User: What chemical problem does this site on the archaeal ribonuclease VapC pose for a minibinder?

Target: MLVDSFAWLEYFMGTEKGERVKEVVESNIKLYTSPIVIAEIYSKSLRTDGRAEERRDFIVKRCAIIPIDEEIAVESAKIHAEAKKSMGDFGLADAFVLASARFKNVKVLTGDPHFKDFLESIML

Starting binder: MSENKKKILAVAQEVRARFLAEGRDGPEYDFYYAFQQELLDRGVELDYDDMNEIFDEEYALFLKARQ

Here is the predicted structure of the unmutated complex.
Amino acid sequence: MLVDSFAWLEYFMGTEKGERVKEVVESNIKLYTSPIVIAEIYSKSLRTDGRAEERRDFIVKRCAIIPIDEEIAVESAKIHAEAKKSMGDFGLADAFVLASARFKNVKVLTGDPHFKDFLESIML
Amino acid sequence: MSENKKKILAVAQEVRARFLAEGRDGPEYDFYYAFQQELLDRGVELDYDDMNEIFDEEYALFLKARQ
């Protein structure tokens, strides 16, 4: 499963949805992440409680990183252009997460409502 | 269908039957977690193409049966 920024924040904040993420994190299920997700968590952590490096270290030890290359970038652009037709606030970062998940043929674990209509999503 | 794909299908069908028998609401997370965990517990080879195809169909059947 690819764990997105929404799911990681719920996990680190210890919310009700974060308990579901904790269940996955503590299992033997293979987890993926993206440099985009790492960047989002790092930036948010610097702007809140400063625990950015601690959280980064945890994520990279637990997850396999899906690198972003030109192929993922082009697929992200196609997803973004299509999603913008019905969701004007659909971000390019969300599109990168979906493209990365498609590359590995895995589901995205998220609670972000932007993902709800994608077959690749598993909603918290 | 390959032998491994048949094992993946059997696990998904058993999870659906269990959730229906237990009367579970069955959010997508709960179904997917149970499905993937059971595959791992049985040592079934994780083929993500087959898993995605089978999960999407079996979860749709679960939702239909819950209506």

Model: The binder must cover hydrophobic side chains while accommodating the charged and polar groups around them. Its second and third helices face target Val24, Ile29, Leu109 and Ile122, along with Arg20, Glu23, Asn105 and Lys107. All structures and binding effects here are computed, not measured, and may be mistaken.

User: What does the first step, Tyr29Ile/Asn52Asp, do?

Model: It is predicted to diminish binding. In helix 2, binder Tyr29 lies against the hydrophobic patch and hydrogen-bonds to target Glu23 and the Arg20 backbone. In helix 3, Asn52 hydrogen-bonds to target Asn105. The variant has no reliable placement, and neither change can be blamed alone, so the start stays.

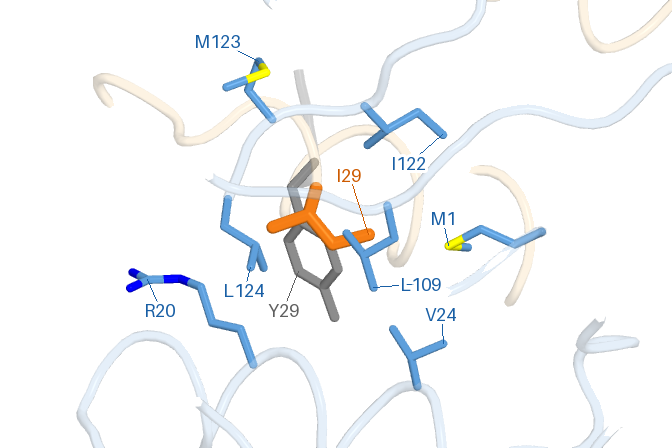
Tyr29Ile near target Val24, Leu109 and Ile122, with the old side chain gray, the new one orange and target residues blue. In every panel, a dashed line is a polar contact in that particular model; some don't hold up in repeat predictions, and the text doesn't count them.

User: What about Asp49Lys?

Model: The predicted effect is positive. This helix 3 position trades a hydrogen bond to target Asn105 for packing against it. Lysine's long carbon chain may suit that contact, though the exchange does not clearly explain the gain. This becomes the best design so far.

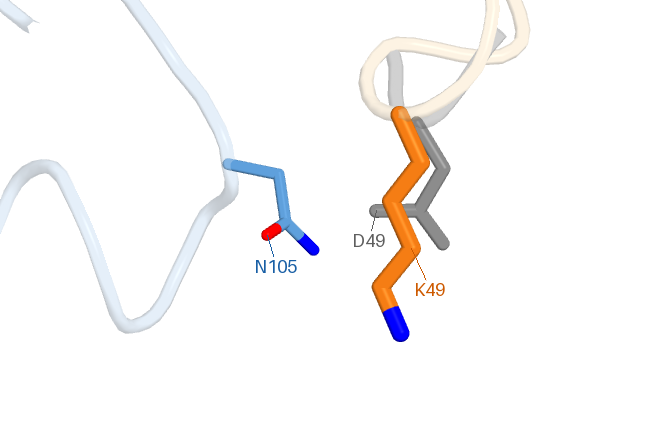
Asp49Lys beside target Asn105.

User: From there, Tyr32Phe/Lys49His?

Model: The pair is predicted to be very harmful. Binder Tyr32, in helix 2, rests against target Met1, Lys107 and Ile122. Losing its hydroxyl could matter, as could replacing the lysine beside target Asn105, but the new contacts are uncertain. Both changes are dropped.

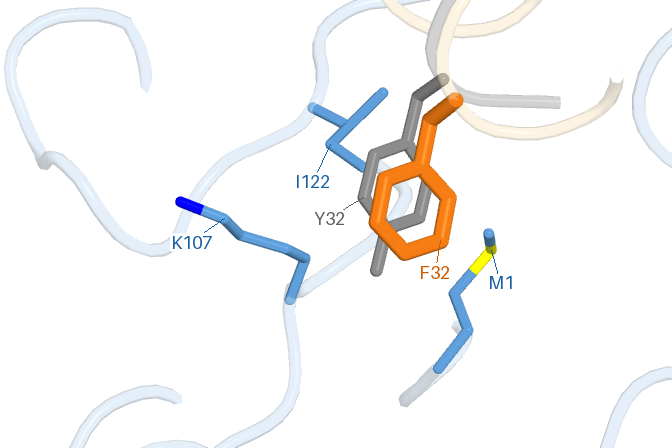
Tyr32Phe among target Met1, Lys107 and Ile122.

User: How does Leu40Phe/Tyr48Ile fare?

Model: It is predicted to diminish binding sharply. Binder Leu40 touches target Asn28 and Ile29, while binder Tyr48 covers target Asn105 and Val106. Enlarging one and shrinking the other may spoil the fit to these loops, though no dependable structure shows how. Neither is kept.

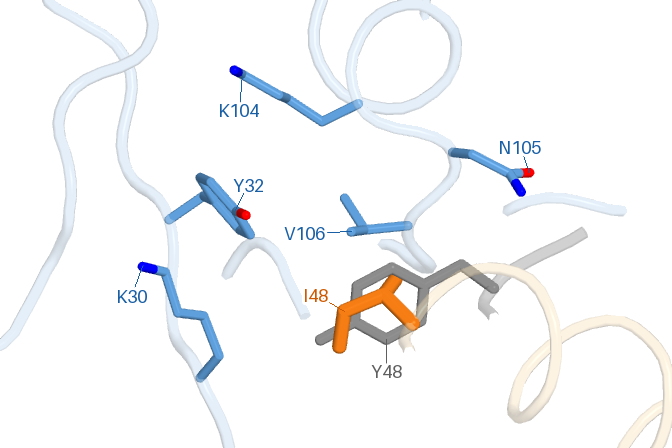
Tyr48Ile near target Asn105 and Val106.

User: And Glu28Trp?

Model: The predicted effect is negative. Binder Glu28, at the start of helix 2, contacts target Ile122 and hydrogen-bonds to the Met123 backbone. A bulky indole may fit poorly beside that strand, although its position is unresolved. Glutamate stays.

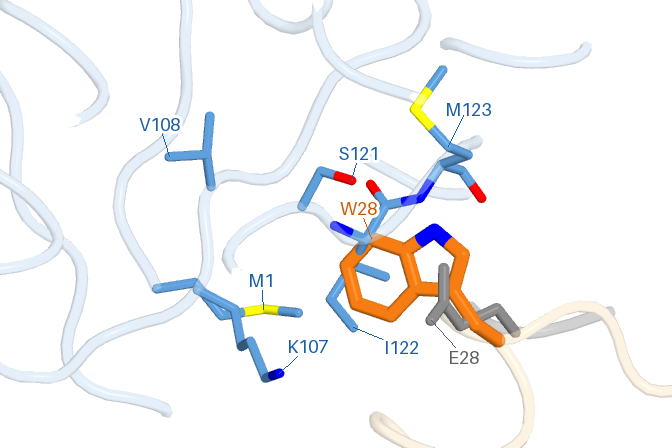
Glu28Trp, overlaid on the earlier pose, near target Ile122 and Met123.

User: And Glu28Asp?

Model: This change is predicted to boost binding. Aspartate keeps glutamate's contacts and also packs against target Met123. Nearby, binder Tyr29 gains a backbone-to-backbone hydrogen bond with Met123, and binder Pro27 and Tyr29 both reach target Leu124. The shorter side chain probably lets the helix settle closer to the strand. Asp28 joins Lys49 in the best design so far.

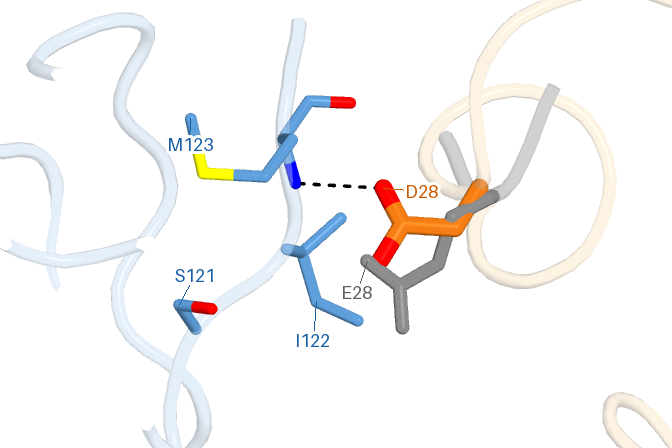
Glu28Asp alongside target Ser121, Ile122 and Met123.

User: What happens with Gln37His?

Model: The predicted effect is strongly negative. Binder Gln37, in helix 2, hydrogen-bonds to target Asn28. A stiffer ring may miss the partner that the flexible amide reaches, but the modelled complex is too uncertain to tell. Glutamine remains.

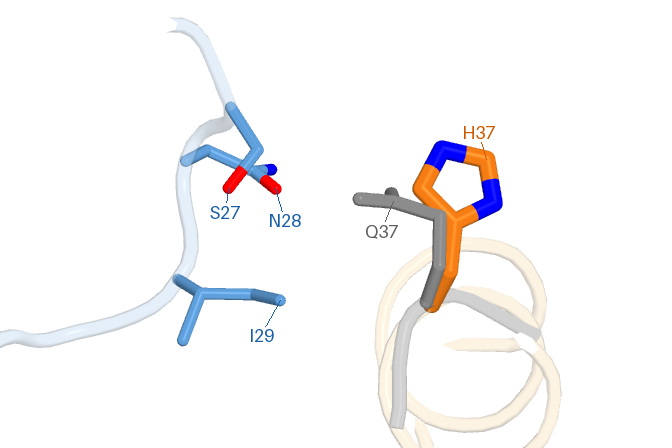
Gln37His beside target Ser27, Asn28 and Ile29.

User: And its neighbor, Gln36Ile?

Model: It is predicted to be harmful. Both side chains touch target Ile29, but binder Gln37 loses its hydrogen bond to target Asn28, and binder Pro27 loses contact with target Arg20. The branched isoleucine may shift how the helix sits. It is not carried forward.

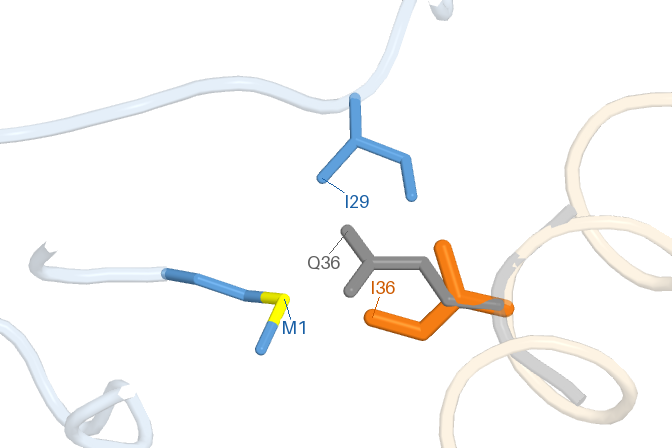
Gln36Ile near target Met1 and Ile29.

User: What does Tyr29Arg/Asp30Thr do?

Model: This step is predicted to diminish binding greatly. It removes binder Asp30's salt bridge with target Arg20 and puts a positive charge where tyrosine meets that arginine and the hydrophobic patch. Either could be costly, though no trustworthy arrangement emerges. Both are discarded.

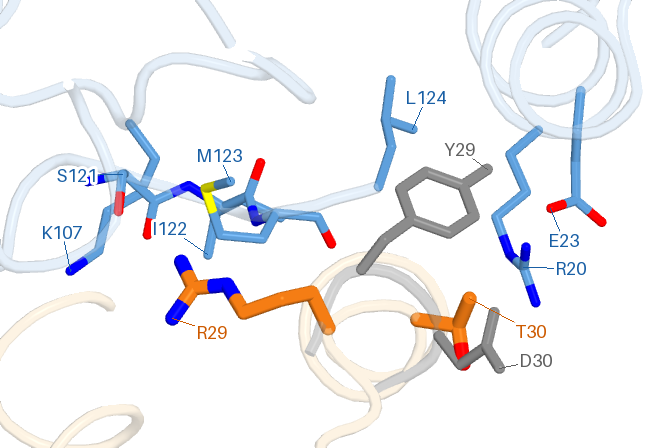
Tyr29Arg/Asp30Thr, overlaid on the earlier pose, near target Arg20, Glu23 and Ile122.

User: How about Tyr29His/Tyr48Phe?

Model: Its predicted effect is strongly negative. Histidine offers target Val24 and Leu109 a smaller, more polar ring, while phenylalanine removes a hydroxyl from the ring beside target Asn105. The binder cannot be placed reliably and the two effects cannot be separated, so both tyrosines stay.

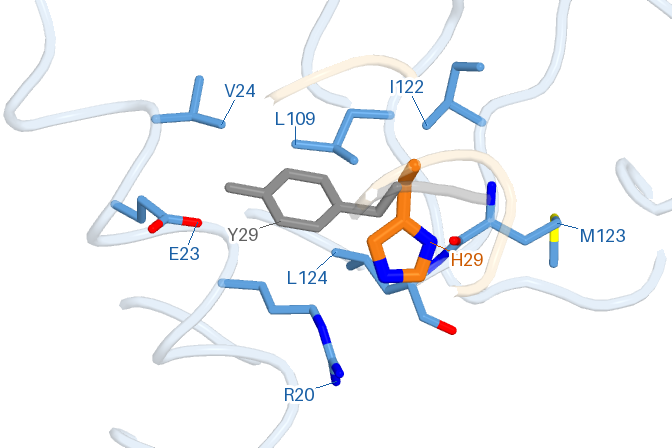
Tyr29His, overlaid on the earlier pose, near target Val24, Leu109 and Ile122.

User: And Asp56Glu?

Model: It is predicted to be very harmful. Binder Asp56, in helix 3, forms a salt bridge with target Lys107. Glutamate keeps the charge but adds a methylene, which suggests that reach and geometry matter, although its contacts are unknown. Aspartate is retained.

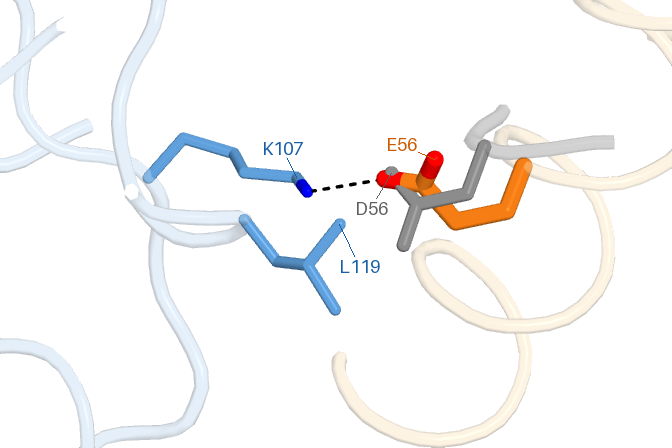
Asp56Glu near target Lys107 and Leu119.

User: What comes of Pro27Asp/Tyr32His?

Model: A large negative effect is predicted. Binder Asp27, in the loop before helix 2, makes a salt bridge with target Arg20, and His32 keeps tyrosine's partners. However, binder positions 27 and 29 lose target Leu124, while target Met123 loses its packing with Asp28 and its backbone hydrogen bond with Tyr29. The new charge pair apparently cannot offset a looser fit along the strand. Neither change is kept.

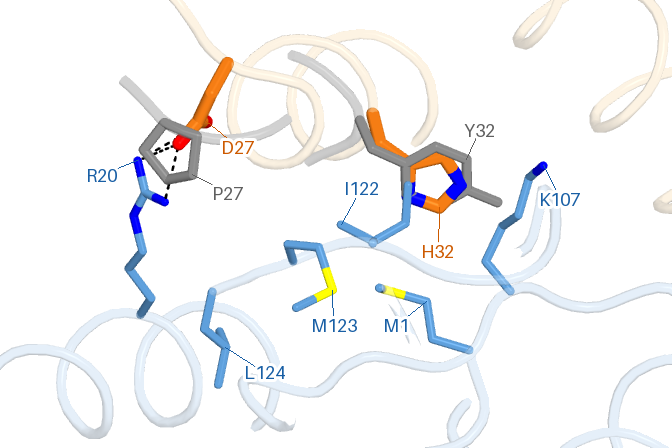
Pro27Asp/Tyr32His with target Met1, Arg20, Lys107 and Leu124.

User: And Tyr32Arg/Asp56Thr?

Model: Together they are predicted to diminish binding severely. Target Lys107 loses both an aromatic neighbor and its acidic partner, and the incoming arginine may repel it. That is an inference, since the variant's placement is doubtful. The best design so far stands.

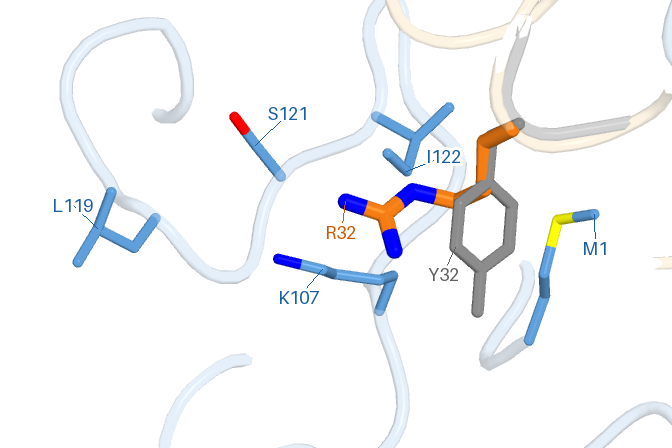
Tyr32Arg, overlaid on the earlier pose, near target Met1, Lys107 and Ile122.

User: What about Tyr33Ala?

Model: This change is predicted to be highly harmful. Binder Tyr33, in helix 2, spans target Glu23, Val24 and Ile29. A methyl group probably leaves much of that surface uncovered, and no convincing complex results. Tyrosine stays.

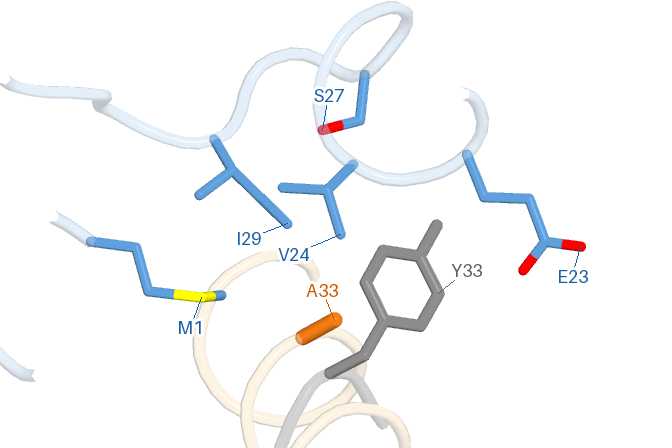
Tyr33Ala facing target Glu23, Val24 and Ile29.

User: How does Tyr29Ile/Gln36Glu fare?

Model: It is predicted to boost binding greatly. Binder Ile29 gives up tyrosine's hydrogen bonds to target Arg20 and Glu23, but keeps its packing partners and the backbone bond to Met123, and adds target Met1. Binder Glu36 still touches target Ile29, and binder Tyr33 gains target Ser27. An aliphatic side chain may suit the hydrophobic patch, yet Tyr29Ile also appears in the unfavorable first step, with a different partner and background. Neither change earns the credit alone, and both enter the best design so far.

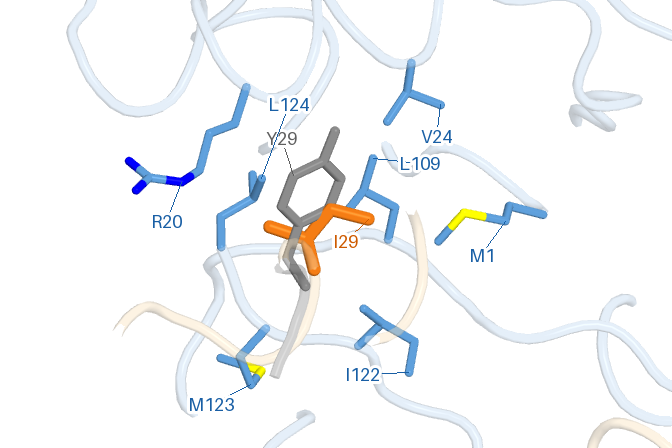
Tyr29Ile among target Met1, Val24, Leu109, Ile122 and Leu124.

User: From there, Tyr33Val?

Model: The predicted effect is strongly negative. Valine holds target Ile29 but loses Glu23, Val24 and Ser27. Binder Pro27 loses its packing, Asp28 loses its backbone-to-backbone bond with target Met123, and binder Asp30 approaches the like-charged target Glu23. Although binder Glu36 gains a hydrogen bond to the target Lys30 backbone, removing the ring seems to unseat the helix. The change is dropped.

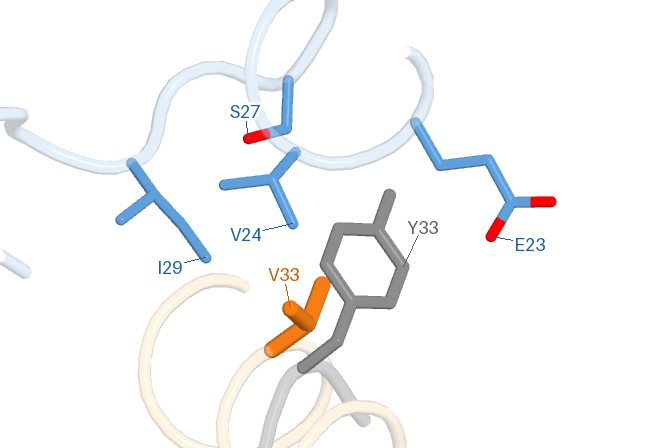
Tyr33Val beside target Glu23, Val24, Ser27 and Ile29.

User: Which design is best overall?

Model: The one carrying Glu28Asp/Tyr29Ile/Gln36Glu/Asp49Lys. It is predicted to bind far better than the start, and its interface is modelled with confidence.

Final binder: MSENKKKILAVAQEVRARFLAEGRDGPDIDFYYAFEQELLDRGVELDYKDMNEIFDEEYALFLKARQ

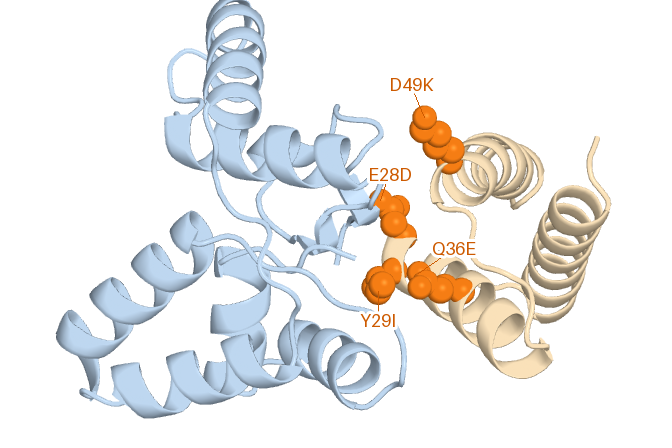
The whole final complex, with the target pale blue, the binder pale orange and the side chains that differ from the start as orange spheres.

User: What does this target want from a binder?

Model: The predictions favor a hydrophobic center on helix 2. Binder position 29 covers target Val24, Leu109 and Ile122, doing best as isoleucine together with Glu36. Binder Tyr33 supplies a broad ring that neither alanine nor valine replaces. Binder Pro27, Tyr32, Leu40 and Tyr48 extend the packing, although their replacements appear only in pairs.

Around that center, the predictions favor polar groups with a suitable reach: a short Asp28 by the target Met123 backbone, Asp30 by target Arg20, Gln37 by target Asn28, Lys49 and Asn52 by target Asn105, and Asp56 by target Lys107.

In the binder, they argue against tryptophan at 28, small residues at 33, isoleucine at 36, histidine at 37, glutamate at 56 and, less conclusively, arginine or histidine at 29 or 32. Matching charge is not enough: at both 28 and 56, the shorter acid is predicted to serve better.